# A nanobody against an HTH cro/C1-type domain

## The target and its site

The target was an HTH cro/C1-type domain-containing protein from Actinomycetota, and the sequence used may be one domain of it. Domains of this family are compact helical folds, best known for binding DNA.

Target sequence: MAKSTKVVGLDWLYRKMDEHEYSSLQAVAEACDLNRGNLYRYFTFETRPSIEVLPKLCSGLNASPLEVLTALGIQFD

The binder was a nanobody, a single antibody domain that reaches its target mainly through three loops, CDR1 to CDR3.

Starting binder sequence: QVQLVESGGGLVQVGGSLRLSCVVSGSVSSLDFIGWYRQAPGKRREMVADILPNGHIFYAGSVKGRFTISRDNAKKTSYLQMNNVKPEDTGVYYCRLDLSPDYWGQGTQVTVSS

Structure prediction before any mutation:
Amino acid sequence: MAKSTKVVGLDWLYRKMDEHEYSSLQAVAEACDLNRGNLYRYFTFETRPSIEVLPKLCSGLNASPLEVLTALGIQFD
Amino acid sequence: QVQLVESGGGLVQVGGSLRLSCVVSGSVSSLDFIGWYRQAPGKRREMVADILPNGHIFYAGSVKGRFTISRDNAKKTSYLQMNNVKPEDTGVYYCRLDLSPDYWGQGTQVTVSS
Repeated sequence: MAKSTKVVGLDWLYRKMDEHEYSSLQAVAEACDLNRGNLYRYFTFETRPSIEVLPKLCSGLNASPLEVLTALGIQFD
Repeated sequence: QVQLVESGGGLVQVGGSLRLSCVVSGSVSSLDFIGWYRQAPGKRREMVADILPNGHIFYAGSVKGRFTISRDNAKKTSYLQMNNVKPEDTGVYYCRLDLSPDYWGQGTQVTVSS
């Protein structure tokens, strides 16, 4: 696997914000129907989201489950 | 218990300036996750400015370049400097501190007159 840079966490989230033109973390939270503080804590790896959060992230960020789980720091393989 | 008290609201002319303050009291170790929100009559409360724990700052597009959020951890106070105010800035301004859970102030009224 020759992937020298894997974007995860807040860096990934900021890229998604740019792609979707979200102007703030609060706007992302509203789009995903999530609490902003928890969203921050998910992508700084301070809190593990419950499984019900994943579909909301996928929908609000137009991202696949694999992409979202990877961004949350879950490694496959 | 944590309490947030806003002050500095009032009447201001279009193009003028106003500085809002939010004093936080209680057992609080930091103001790392603090922001300002506003609610105009008949509208939902909206974000004006947020400081994230990593220091990143977001501003609503409608206030960017005109408003500045800051904080003084020693005084447990956040400030919102409002410059070049417009009629659409009229509303109740709330500070928000996210300690998981969120704490909100009771708000301070800002009225922009021509």

Both chains are numbered straight through as shown, not by an antibody scheme. The structures were modelled, and every effect on binding reported here rests on a computed interface score, not on a laboratory measurement.

The site on the target combined greasy and aromatic helix residues (Leu10, Tyr14, Met17, Leu25, Tyr40) with polar and positively charged ones (Gln26, Arg36, Arg41) and a loop carrying Ser23 and Ser24. In the starting model, the binder's CDR1 residue Phe33 lay against the target's Arg36, Gly37 and Tyr40. Its CDR2 placed Leu52 and Pro53 on Tyr40 and Phe58 between Tyr14, Met17 and the two serines. Asp50 in CDR2 and Asp98 in CDR3 formed salt bridges with Arg36.

## CDR3 and CDR1 near the arginines

The first step was Ser100Gly, near the end of CDR3, where the serine made only slight contact with the target's Asn38 and Arg41. Predicted binding was stronger, and Ser100Gly was carried into the current lead. The glycine kept only a light touch on Arg41, so the modelled contacts do not account for the gain.

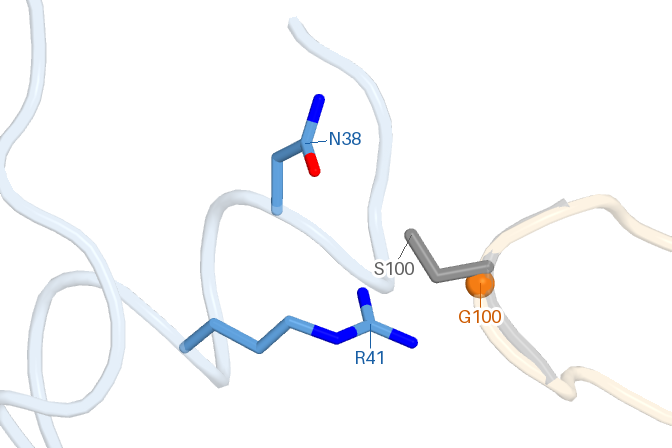
Close-up of Ser100Gly with the target's Asn38 and Arg41; the old side chain is gray, the new one orange and the target's residues blue. The close-ups each come from a single predicted structure, whose polar contacts are dashed; the description keeps to bonds found in a majority of the models.

The next step, Asp32Asn, removed a negative charge from CDR1 at a position with no steady contact to the target. Predicted binding was weaker than for the current lead, which stayed as it was. Asn32 had no steady contact either, and the model offers no direct explanation.

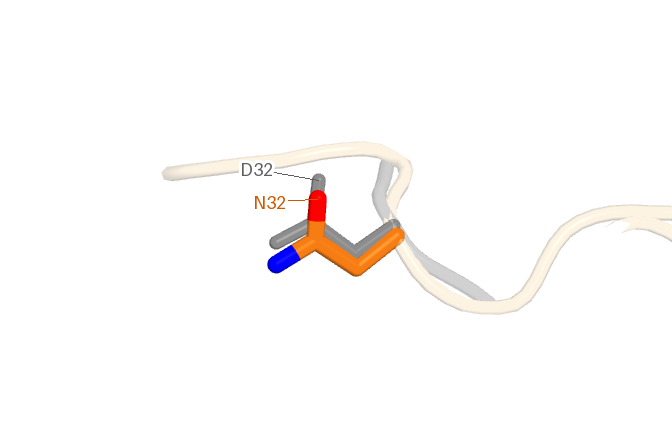
Close-up of Asp32Asn in CDR1, where no target residue is close enough to be drawn.

Arg96Ser followed in CDR3. The binder's Arg96 hydrogen-bonded to the target's Gln26 and lay along Arg36, despite the like charges of the two arginines. With serine there, predicted binding was much weaker, and the mutation was dropped. Ser96 only grazed Arg36, and the salt bridge from the binder's Asp98 to Arg36 disappeared as well. Serine was probably too short to replace the contacts of the long arginine.

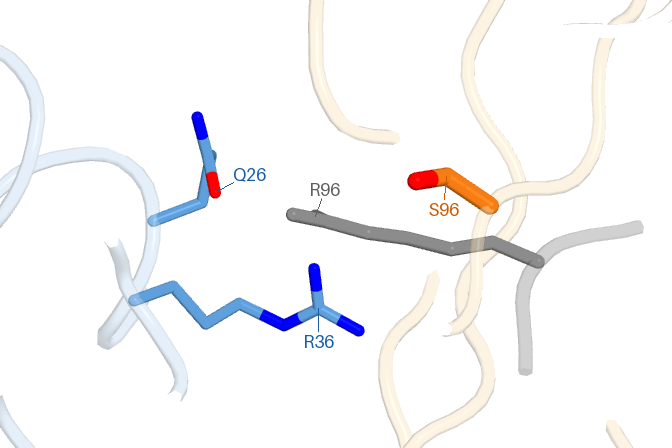
Close-up of Arg96Ser with the target's Gln26 and Arg36.

## CDR2 along Tyr14 and Tyr40

Asn54Asp exchanged a neutral CDR2 side chain for a negatively charged one of similar size. Asn54 had hydrogen-bonded to the target's Tyr14, while its backbone hydrogen-bonded to Tyr40. Predicted binding was stronger, so Asn54Asp joined Ser100Gly in the current lead. Both hydrogen bonds remained, Asp54 also rested against Leu10 and Tyr14, and the binder's neighbouring Leu52 now reached Tyr14. This fuller contact around Tyr14 may explain the gain.

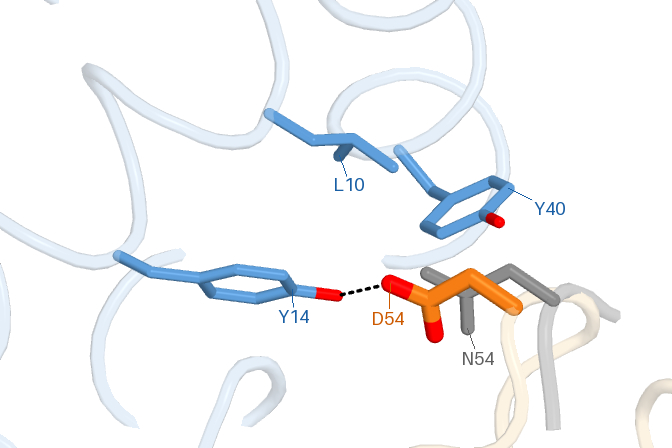
Close-up of Asn54Asp with the target's Leu10, Tyr14 and Tyr40.

One residue earlier, Pro53Glu replaced a compact, nonpolar ring that lay on the target's Tyr40. Predicted binding was much weaker, and the current lead was kept. The model did not place Glu53 with confidence, so its contacts cannot be read. A likely reason is the loss of proline's small, rigid surface against Tyr40.

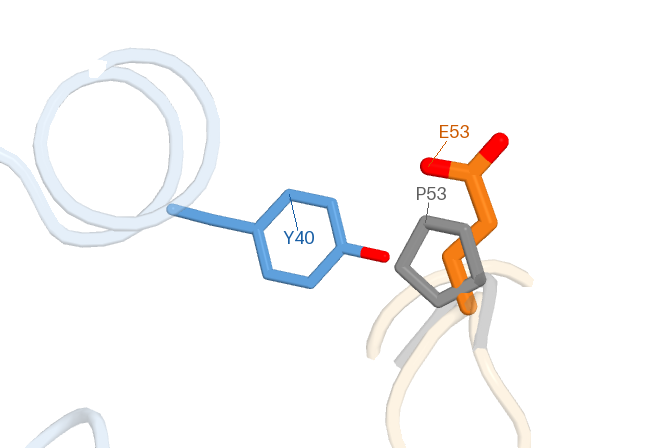
Close-up of Pro53Glu with the target's Tyr40.

Phe58Asn came next, at the far end of CDR2, where the phenylalanine covered the target's Tyr14, Met17 and Ser24. The result was much weaker predicted binding, and Phe58 was retained. Asn58 touched only Ser23 and Ser24. Elsewhere, the binder's Met47 gained contact with Ser23, Asp54 with Tyr40 and Asp98 with Arg36, but framework residue Tyr37 lost its hydrogen bonds to Gln26 and Arg36 and its packing on Gln26. Asparagine, small and polar, was probably a poor cover for Tyr14 and Met17.

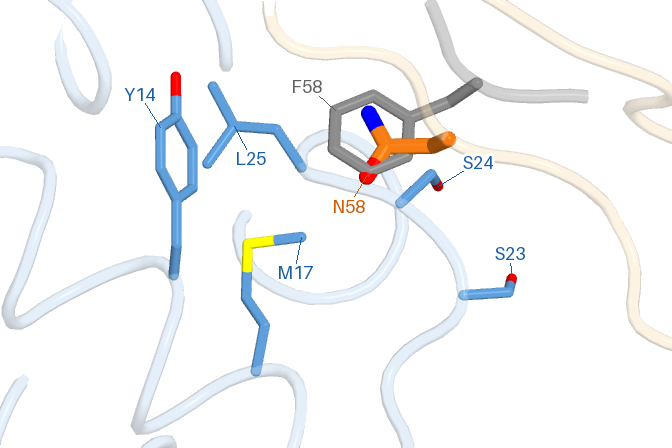
Close-up of Phe58Asn with the target's Tyr14, Met17, Ser23, Ser24 and Leu25.

Pro53Ile returned to the proline over Tyr40, this time with a nonpolar replacement. Predicted binding was again much weaker than for the current lead, which did not change. Ile53 still lay against Tyr40, so losing that contact cannot be the cause. Isoleucine lacks proline's rigid ring, which may matter here.

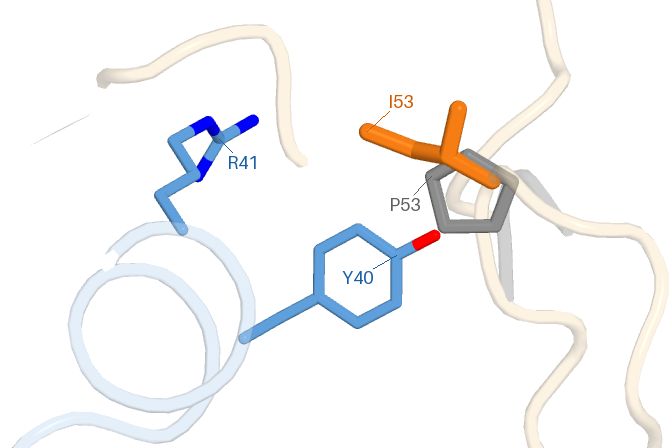
Close-up of Pro53Ile with the target's Tyr40 and Arg41.

## The CDR3 tip and the CDR1 aromatic

Gly100Asp placed a negative charge at the CDR3 position where glycine lightly touched the target's Arg41. Predicted binding was much weaker, and Gly100 stayed. Asp100 made only slight contact with Asn35, Asn38 and Arg41, while the binder's Tyr37 lost its hydrogen bonds to Gln26 and Arg36 and its packing on Gln26. An acid near Arg41 might have been expected to help; perhaps there was little room for a side chain.

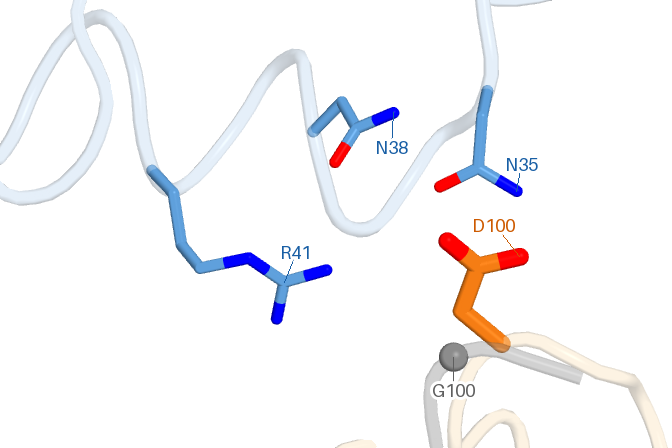
Close-up of Gly100Asp with the target's Asn35, Asn38 and Arg41, the old binder laid onto the new pose.

In CDR1, Phe33Ile removed the aromatic ring that covered the target's Arg36, Gly37 and Tyr40. This step too gave much weaker predicted binding, and the mutation was not kept. Ile33 still met Arg36 and Tyr40 but no longer Gly37. Asp98 gained packing on Arg36, whereas Tyr37 lost its hydrogen bond to Gln26, and both Tyr37 and Met47 lost their packing on that residue. Isoleucine probably could not replace the broad, flat face of phenylalanine.

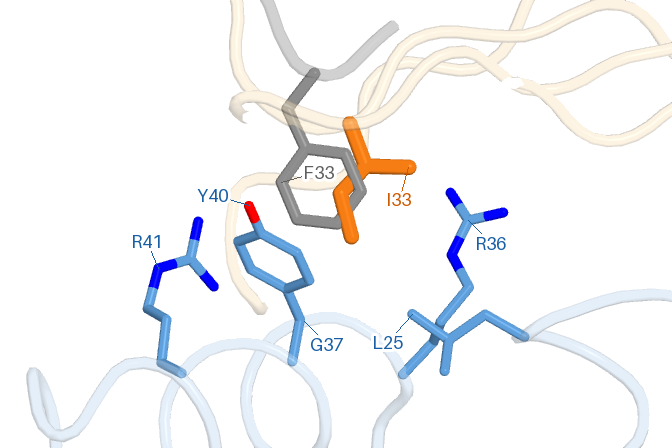
Close-up of Phe33Ile with the target's Leu25, Arg36, Gly37, Tyr40 and Arg41.

## CDR2 revisited

Phe58Ile tested a nonpolar but non-aromatic side chain against the target's Tyr14, Met17 and Ser24. Predicted binding was much weaker, and the current lead held. Ile58 had no confidently modelled position, so its contacts remain unknown. Since isoleucine is greasy too, the missing aromatic ring is a plausible cause.

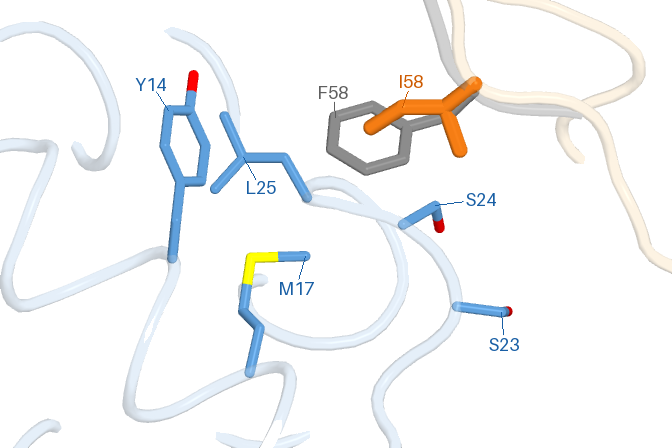
Close-up of Phe58Ile with the target's Tyr14, Met17, Ser23, Ser24 and Leu25, the variant laid onto the earlier design's pose.

Asp54Ser shortened the CDR2 acid that rested on the target's Leu10 and Tyr14, hydrogen-bonded to Tyr14 and made a backbone hydrogen bond to Tyr40. Predicted binding was weaker, and Asp54 remained in place. Ser54 kept both hydrogen bonds but lost the packing on Leu10 and Tyr14, which suggests that this packing contributed.

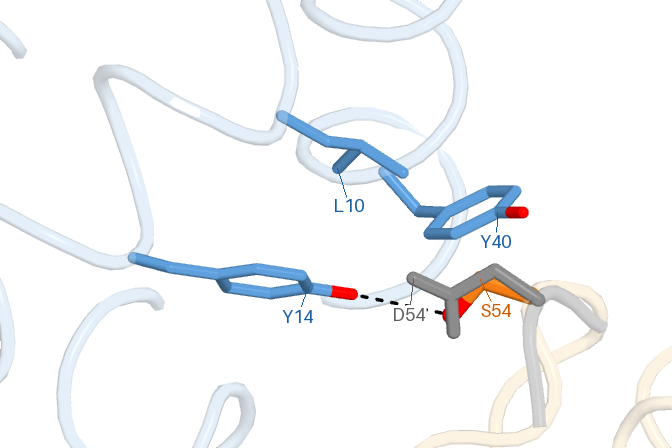
Close-up of Asp54Ser with the target's Leu10, Tyr14 and Tyr40.

## CDR1 and the Tyr40 contact

With Phe33Asp, an acid took the place of the ring over the target's Arg36, Gly37 and Tyr40. Predicted binding was weaker, and Phe33 was kept. Asp33 did form a salt bridge with Arg36, while Leu52 gained contact with Arg36 and Asp54 with Tyr40. In exchange, Tyr37 lost its hydrogen bond to Arg36, and Leu52 and Asp54 lost their packing on Tyr14. The new charge pairing apparently did not make up for the lost aromatic surface.

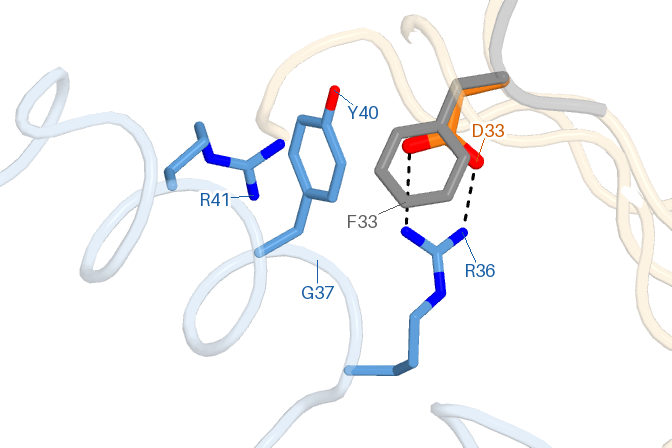
Close-up of Phe33Asp with the target's Arg36, Gly37, Tyr40 and Arg41.

Leu31Ile was a subtle change of shape in CDR1, at a residue without steady target contact. Predicted binding was stronger, and Leu31Ile entered the current lead beside Ser100Gly and Asn54Asp. Ile31 made no steady contact, and a salt bridge from the binder's Asp102 to Arg36 was lost, so the contacts leave this gain unexplained.

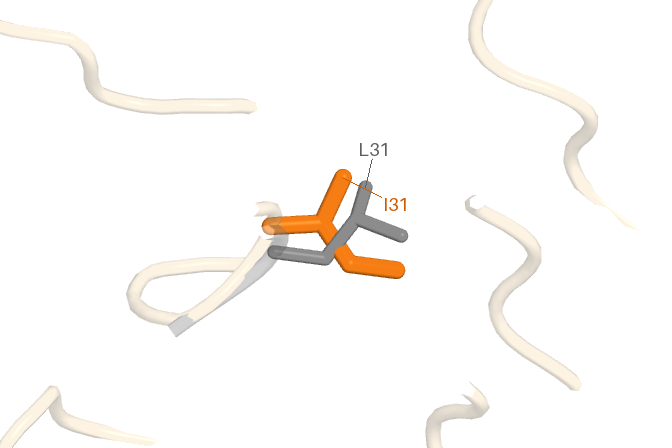
Close-up of Leu31Ile in CDR1, where no target residue is close enough to be drawn.

Pro53Gln put a longer, polar side chain on the target's Tyr40 in place of the proline. Predicted binding was much weaker, and Pro53 was retained. Gln53 still packed on Tyr40, and Met47 gained contact with Ser24, but Met47 and Tyr37 lost their packing on Gln26, and Tyr37 its hydrogen bond there. Here too, the absence of proline's rigid ring is a possible reason.

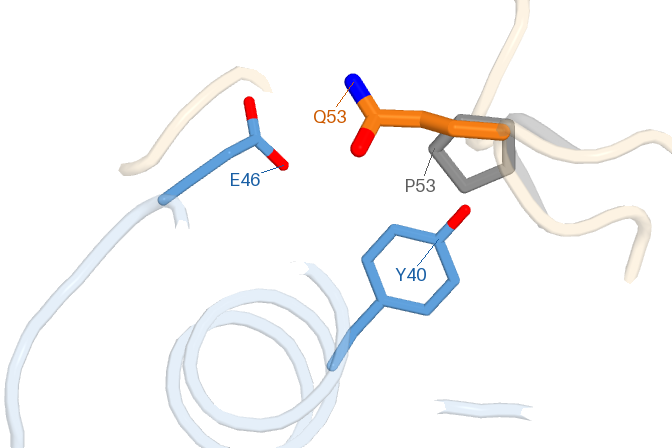
Close-up of Pro53Gln with the target's Tyr40 and Glu46.

Asp32Asn was then tried again, now beside Ile31 and Asp54. Predicted binding was about the same, and the current lead kept Asp32. Neither side chain had a steady contact, and why the earlier penalty did not recur is unclear.

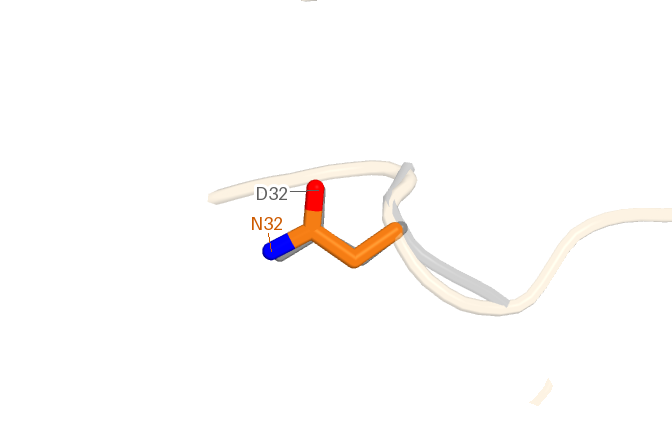
Close-up of Asp32Asn in CDR1, where no target residue is close enough to be drawn.

Ser30Gly removed a small polar side chain from CDR1, also at a position without steady target contact. Predicted binding was essentially unchanged, and Ser30 stayed. Gly30 made no steady contact either, consistent with a minor role for this side chain.

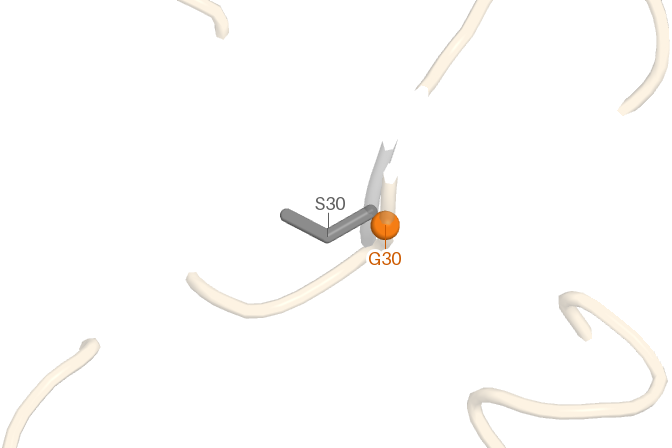
Close-up of Ser30Gly in CDR1, where no target residue is close enough to be drawn.

The best design overall therefore carried Ser100Gly + Asn54Asp + Leu31Ile, and its predicted binding was much stronger than that of the starting binder.

Final binder sequence: QVQLVESGGGLVQVGGSLRLSCVVSGSVSSIDFIGWYRQAPGKRREMVADILPDGHIFYAGSVKGRFTISRDNAKKTSYLQMNNVKPEDTGVYYCRLDLGPDYWGQGTQVTVSS

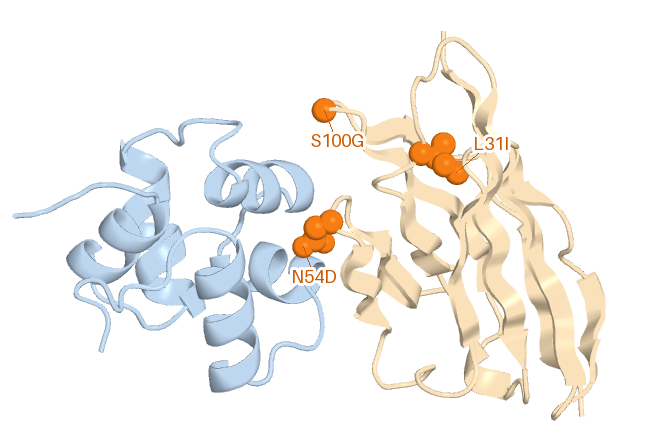
The whole final complex, with the target pale blue, the binder pale orange and the side chains that differ from the start shown as orange spheres.

## What this target wants from a binder

The predictions favored aromatic rings at two binder positions: Phe33 over the target's Arg36, Gly37 and Tyr40, and Phe58 over Tyr14, Met17 and Ser24. Isoleucine failed to substitute at either, as did aspartate at 33 and asparagine at 58. Between them, Pro53 suited Tyr40 better than glutamate, isoleucine or glutamine, so neither greasiness nor continued contact was enough there.

Position 54 favored aspartate over asparagine and serine, probably through fuller contact with Leu10 and Tyr14. Arg96 was best left long enough to reach Gln26 and Arg36, although only serine was tried in its place. Asp50 and Asp98 balanced the target's positive charge in the final model, with salt bridges to Arg36 and, from Asp98, to Arg41 as well; neither was mutated, so their importance is inferred from contacts alone.

At position 100, glycine was favored over both serine and aspartate, a warning against adding an acid simply because an arginine is near. The benefit of isoleucine at 31 was predicted but unexplained, and the effect of Asp32Asn varied with the surrounding sequence. Such positions away from the contact surface are better tested than reasoned about.